Biochemist: The target is PqqD, coenzyme PQQ synthesis protein D, from Novosphingobium, and the binder is a nanobody.

Target: MGKLVQRAWGMLGSAQENSTLLLNVQAGRYHELNEVASRIWELLAQPIDEDDIVATLEAEYDVPAADCRDQVIAFLRELRERGMLEVV

Starting binder: QVQLQESGGGLVQAGGSLRLSCTASGRGFSSYTMGWFRQAPGKDREFVAAIGRLGLITDNAGSVKGRFTISRDNAKNTVYLQMNSLKPEDTAVYYCAASSLSDAADESDADYWGQGTQVTVSS

Here is the predicted structure of the unmutated complex.
Amino acid sequence: MGKLVQRAWGMLGSAQENSTLLLNVQAGRYHELNEVASRIWELLAQPIDEDDIVATLEAEYDVPAADCRDQVIAFLRELRERGMLEVV
Amino acid sequence: QVQLQESGGGLVQAGGSLRLSCTASGRGFSSYTMGWFRQAPGKDREFVAAIGRLGLITDNAGSVKGRFTISRDNAKNTVYLQMNSLKPEDTAVYYCAASSLSDAADESDADYWGQGTQVTVSS
């Protein structure tokens, strides 16, 4: 995977109170991102390094029982597999 | 191997609510995308909802958007479907499915299936 990633084209988004609703135009499906996933999605609005995403979330959330890096990497992999993430 | 067992189906009046559960036995539950499908009499099985491995992203069919909520508890190896504002059109056998792929909205991508639980919504 390259160093910079961002949102793939084709998603129409609507911010909700604690989530993000996405319409995947090509697939015709609705995705819903919870609060943490929504924050990651916001950071992906422009090219960003995976390490910077991790650092931002570590600074913004207190997640002492969970490995923030491993969860971010796993989530970005899910987005890539779904065609929602691109390498810049 | 993973074995899936649904529960929580039954008869409910239109406008009512029901919560389905699907418990997985075996190892690796947290490695699967989990989903719900349903099949009404005389129709093809259709996608209802799915939830990613981490529970961070969910997918919903348009027909249930805003009414059904999928969730998971990896500590209990269980996925849930909370069904609100039920309509007679929701009457179907509901199946739990597990997939090693991140996008499990296509039934052909499911690796494991439960036996199904009947939901009947009366008018």

Where is the site?

Structural biologist: It spans the target's strands around L21 and G28 to L33, and helices carrying V36 and Q71 to R82. Nanobody numbering is sequential along the chain. All structures and binding changes here are computed predictions, not measurements.

Biochemist: Does S102D, in the binder's CDR3, improve affinity?

Structural biologist: No, predicted affinity is steady. Serine hydrogen-bonds to the target's E81 and R82. Aspartate loses those bonds and packs against the like-charged E78 and E81, surprisingly without a clear penalty.

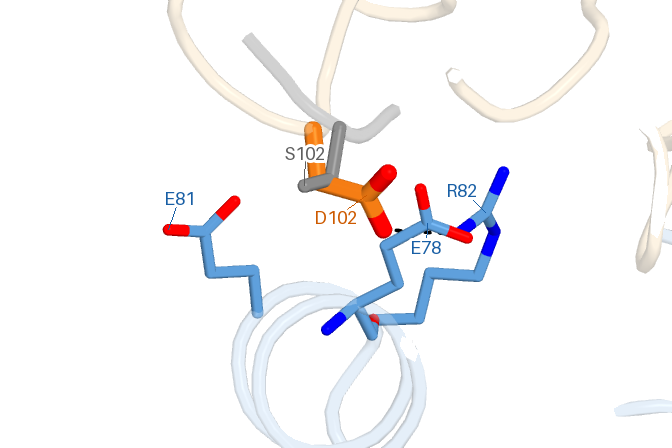
S102D near the target's E78, E81 and R82, with the old side chain gray, the new one orange and target residues blue. Throughout, dashed lines are the polar contacts of just the one model drawn; the discussion ignores those that don't recur across predictions.

Biochemist: Is I57S, in CDR2, an improvement?

Structural biologist: No, a large predicted regression. Isoleucine nestles among the target's H31, L33, F75, R82 and M84. Serine yields no reliable binding pose, probably being too small and polar for this largely hydrophobic patch.

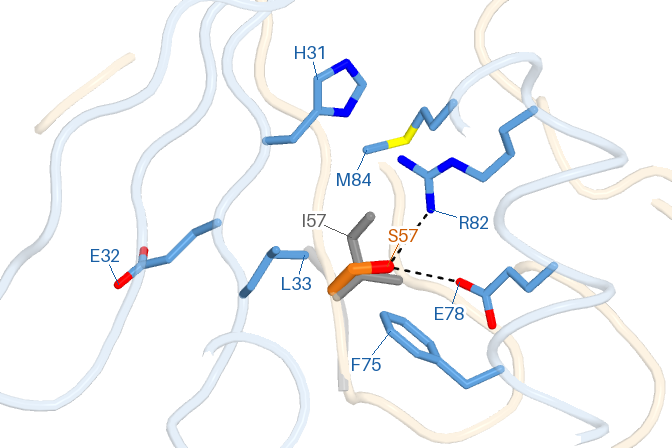
I57S with the target's H31, L33, F75, R82 and M84.

Biochemist: Is R53N, also in CDR2, likely to hurt?

Structural biologist: Yes, it is predicted to hurt. Arginine forms a salt bridge with the target's E81 and a backbone hydrogen bond to E78. With the shorter, neutral asparagine the docking becomes uncertain, suggesting that reach and charge matter.

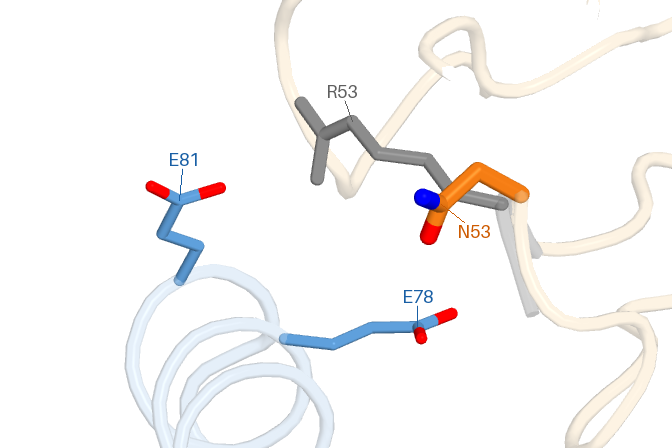
R53N beside the target's E78 and E81.

Biochemist: Does D106Q, in CDR3, raise affinity?

Structural biologist: No, computed affinity holds level. Neither residue makes a consistent target contact here.

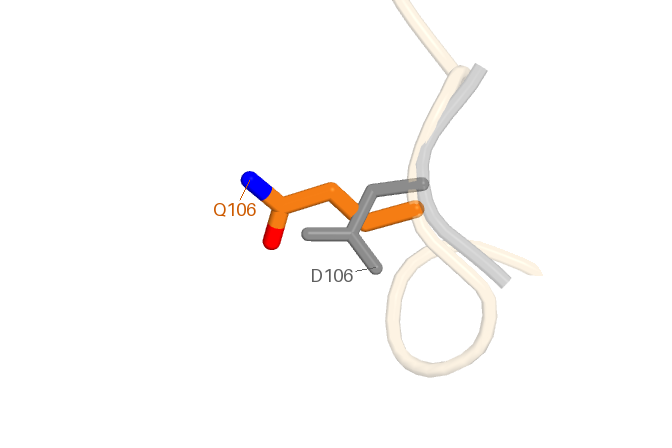
D106Q, with no target residue close enough to draw.

Biochemist: Does the CDR2 mutant G52Y bind better?

Structural biologist: No, it is predicted to bind far worse. Glycine only grazes the target's E78 and R82, and tyrosine leaves the complex without a dependable arrangement. The ring probably has no room.

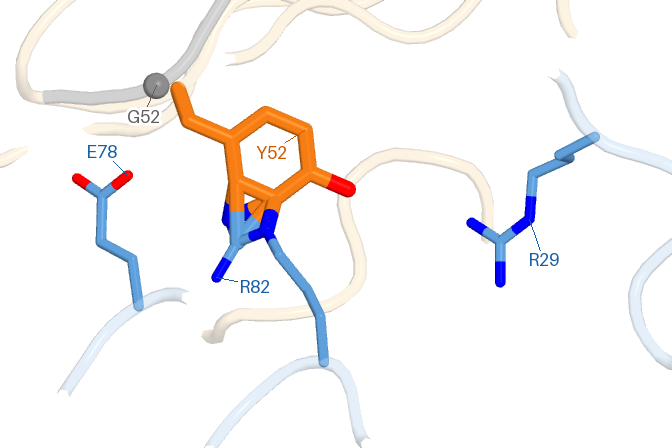
G52Y with the target's R29, E78 and R82.

Biochemist: Would L56W, in CDR2, harm the interaction?

Structural biologist: No, it is expected to help greatly. Leucine packs against the target's F75 and pairs backbones with N34. Tryptophan keeps both contacts and also packs against N34, V36 and Q71, so its broad ring seems to cover surface that leucine leaves bare. Nearby, the binder's R53 gains packing on E78, while L54 leaves A74. This mutant becomes the current lead.

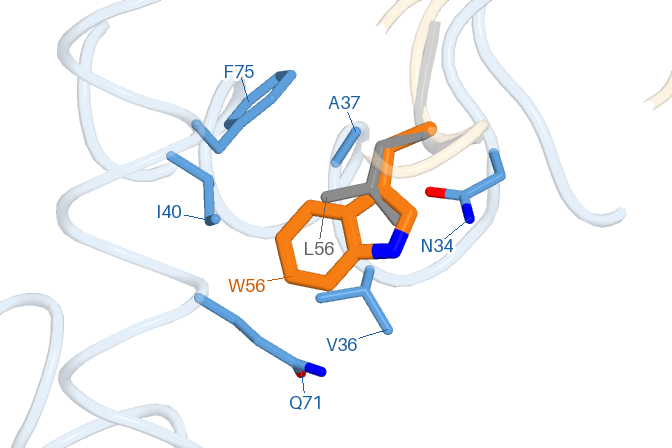
L56W among the target's N34, V36, Q71 and F75.

Biochemist: On that background, does G52V improve affinity?

Structural biologist: No, modelled affinity is steady. Valine fits where glycine hardly makes contact, resting against the target's E78. The binder's G62 and S102 gain hydrogen bonds, but R53, L54 and I57 each lose some packing, which may cancel the benefit.

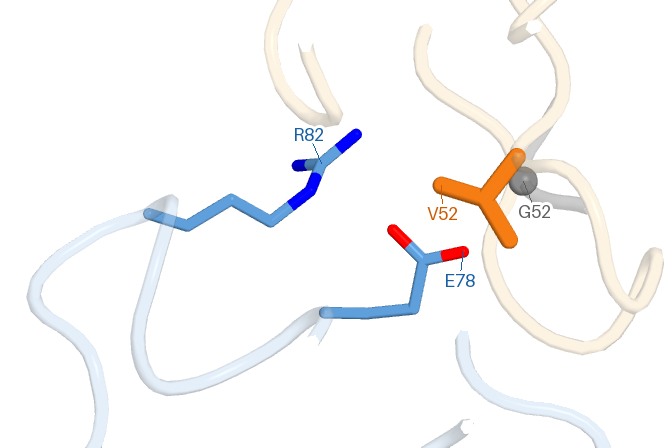
G52V beside the target's E78 and R82.

Biochemist: Is W56T an improvement?

Structural biologist: No, a large predicted step back, with no trustworthy pose. Threonine presumably cannot span the target's N34, V36, Q71 and F75 as tryptophan does.

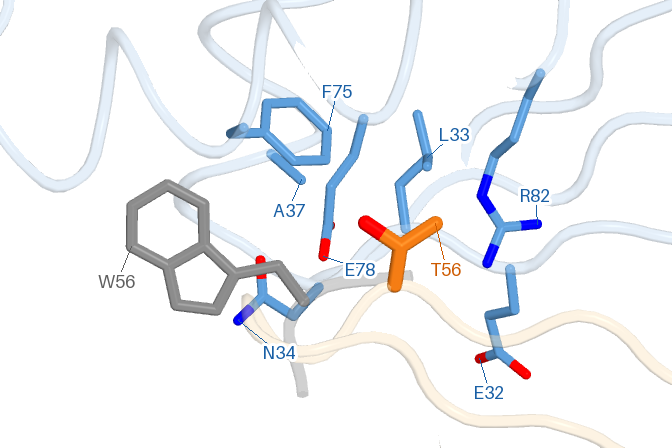
W56T laid onto the earlier design's pose, with the target's L33, N34, A37 and F75.

Biochemist: Is L54F, in CDR2, likely to hurt?

Structural biologist: No, the predicted interaction stays about the same. Leucine lies against the target's Q71 and F75, phenylalanine against Q71 and A74. The binder's W56 picks up I40 while S102 loses its bond to R82, so it looks like an even trade.

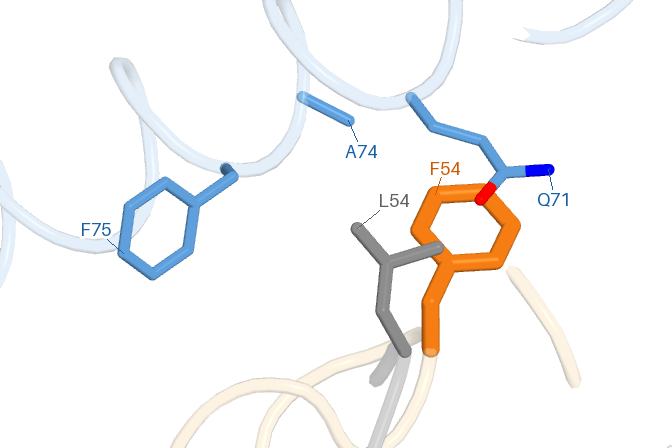
L54F against the target's Q71, A74 and F75.

Biochemist: Does S102K strengthen binding?

Structural biologist: Yes, predicted affinity improves. Lysine gives up serine's hydrogen bonds to the target's E81 and R82 and merely brushes E81, so direct contacts don't explain it. Positive charge near an acidic patch may help, although aspartate's lack of penalty makes that uncertain. The current lead is now L56W+S102K.

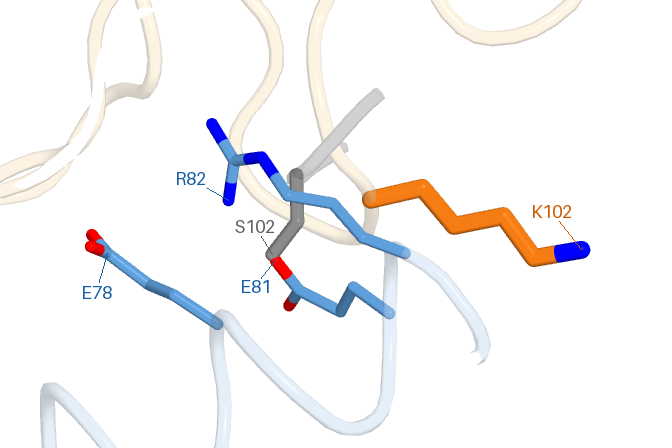
S102K near the target's E78, E81 and R82.

Biochemist: Is K102R a gain?

Structural biologist: No, modelled binding is neither better nor worse. Both side chains are long and positive, and both only skim the target's E81.

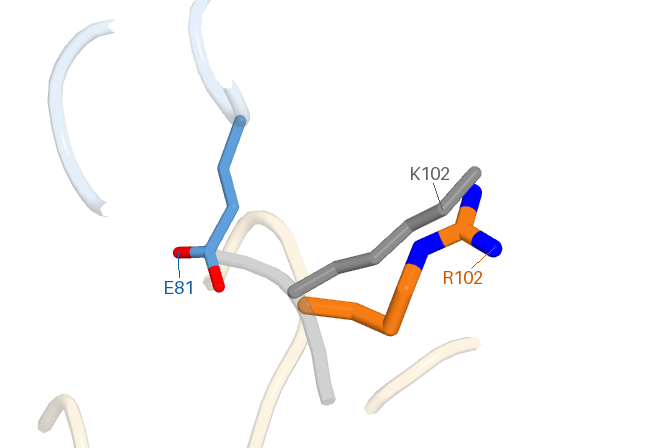
K102R beside the target's E81.

Biochemist: Would I57R damage the interaction?

Structural biologist: Yes, severely, by prediction. Arginine keeps isoleucine's packing on the target's L33 and R82 but loses H31, F75 and M84. It gains a salt bridge with E78, yet sits close to the positive R82. Lost hydrophobic contact and repulsion probably outweigh the new bridge.

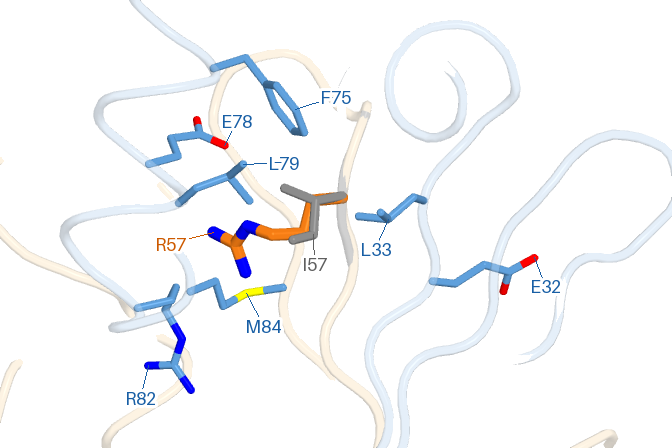
I57R among the target's L33, F75, E78, R82 and M84.

Biochemist: Does D103Y, in CDR3, improve affinity?

Structural biologist: Yes, computed affinity rises. Aspartate bridges to the target's R29 in the starting design, but in the current lead it scarcely reaches R29 or E81. Tyrosine packs against E81 and R82, plausibly using their side-chain carbons as a resting surface. The current lead becomes L56W+S102K+D103Y.

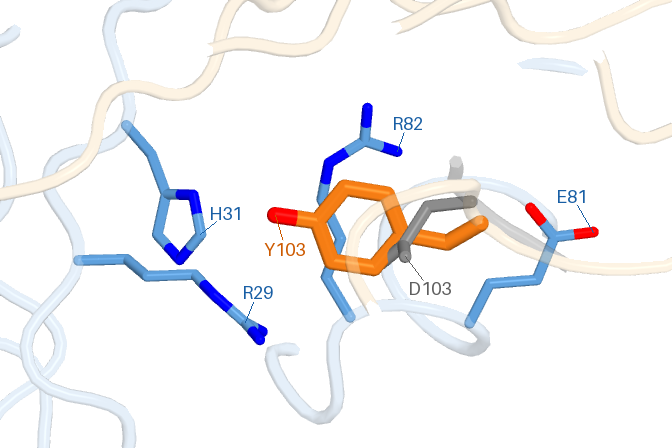
D103Y with the target's R29, H31, E81 and R82.

Biochemist: With that tyrosine next door, is K102R an improvement?

Structural biologist: No, predicted binding is again unchanged. Either residue still makes only glancing contact with the target's E81.

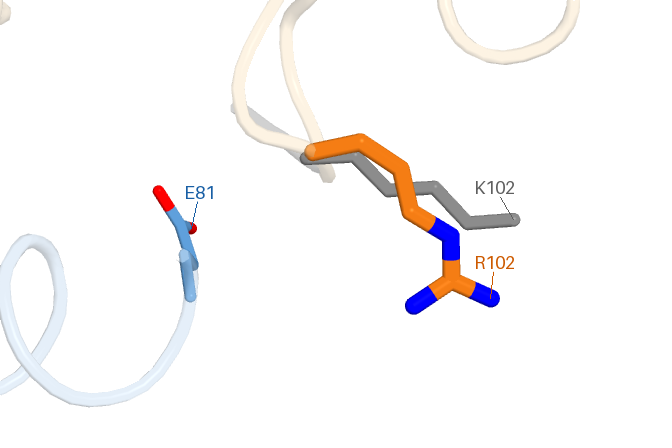
K102R near the target's E81.

Biochemist: Is L54S likely to hurt?

Structural biologist: Yes, it is expected to hurt a great deal. Serine trades leucine's packing on the target's Q71 for hydrogen bonds to E78. The binder's S100 also loses its bond to R77, and A105 its packing on R29. Since phenylalanine is tolerated, hydrophobic bulk here may keep the loops seated.

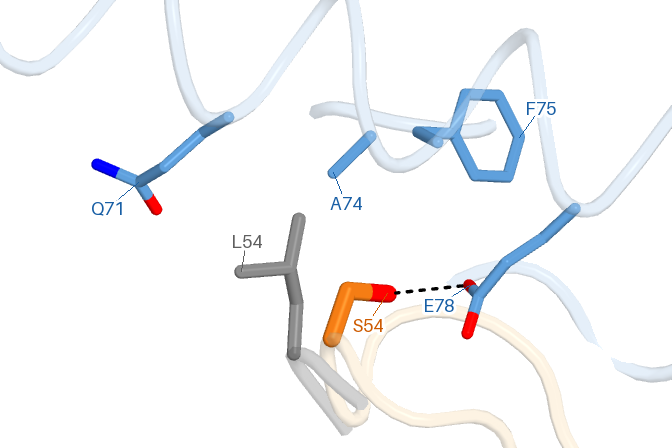
L54S with the target's Q71, A74, F75 and E78.

Biochemist: Does D106N increase affinity?

Structural biologist: No, predicted affinity is steady. In the current lead, aspartate forms a salt bridge with the target's R29, which asparagine hardly contacts. The binder's A105 also leaves R29, while L101 gains a backbone bond to R77. The bridge appears dispensable.

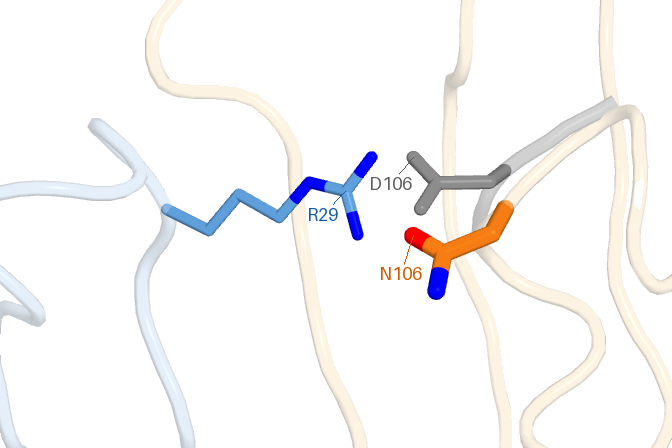
D106N beside the target's R29.

Biochemist: Does I57L bind better?

Structural biologist: No, a predicted regression. Leucine keeps isoleucine's packing on the target's L33, F75 and R82 but misses H31 and M84. The binder's Y103 gains a bond to R29 as A105 loses its contact there. The two isomers are similarly hydrophobic, so shape probably matters.

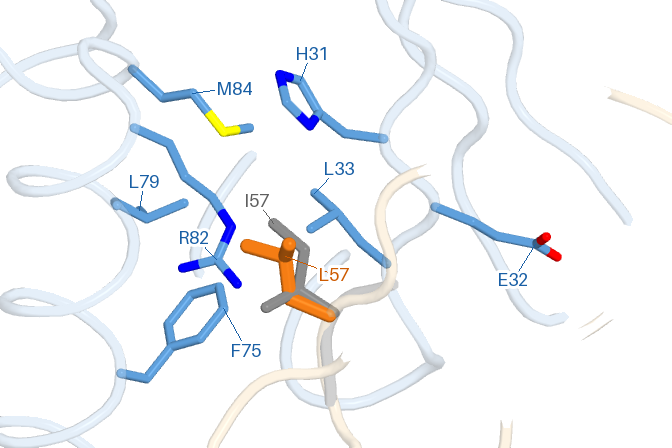
I57L among the target's H31, L33, F75, R82 and M84.

Biochemist: Which design is best overall?

Structural biologist: L56W+S102K+D103Y, which has a confidently modelled interface and is predicted to bind far better than the start.

Final binder: QVQLQESGGGLVQAGGSLRLSCTASGRGFSSYTMGWFRQAPGKDREFVAAIGRLGWITDNAGSVKGRFTISRDNAKNTVYLQMNSLKPEDTAVYYCAASSLKYAADESDADYWGQGTQVTVSS

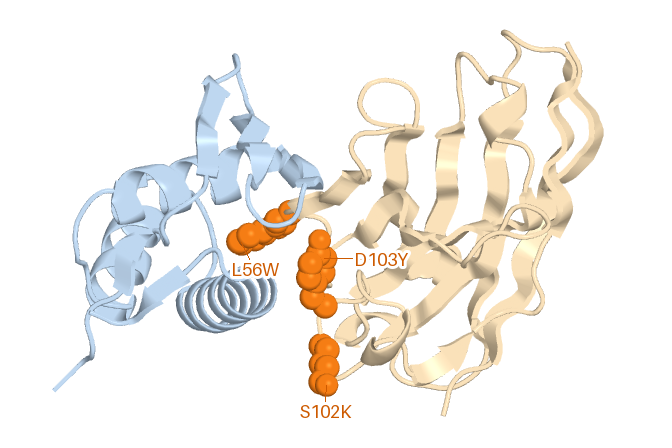
The whole final complex, with the target pale blue, the binder pale orange and side chains that differ from the start as orange spheres.

Biochemist: So what does this target want from a binder?

Structural biologist: The predictions favor an interface built around CDR2. The binder's W56, T58 and N60 pair backbones with the target's N34, E32 and Y30, while D59 bonds to H31 and R82. Position 56 does best with a large aromatic reaching V36, Q71 and F75, and position 57 with isoleucine specifically. Position 54 suits leucine or phenylalanine, and 53 an arginine facing E78 and E81.

In CDR3, the predictions favor lysine or arginine at 102 and tyrosine at 103, while 106 is forgiving. They disfavor a bulky ring at 52, small polar residues at 54, 56 or 57, and arginine at 57. At 54 and 57, new polar contacts do not make up for lost hydrophobic packing in the modelled complexes.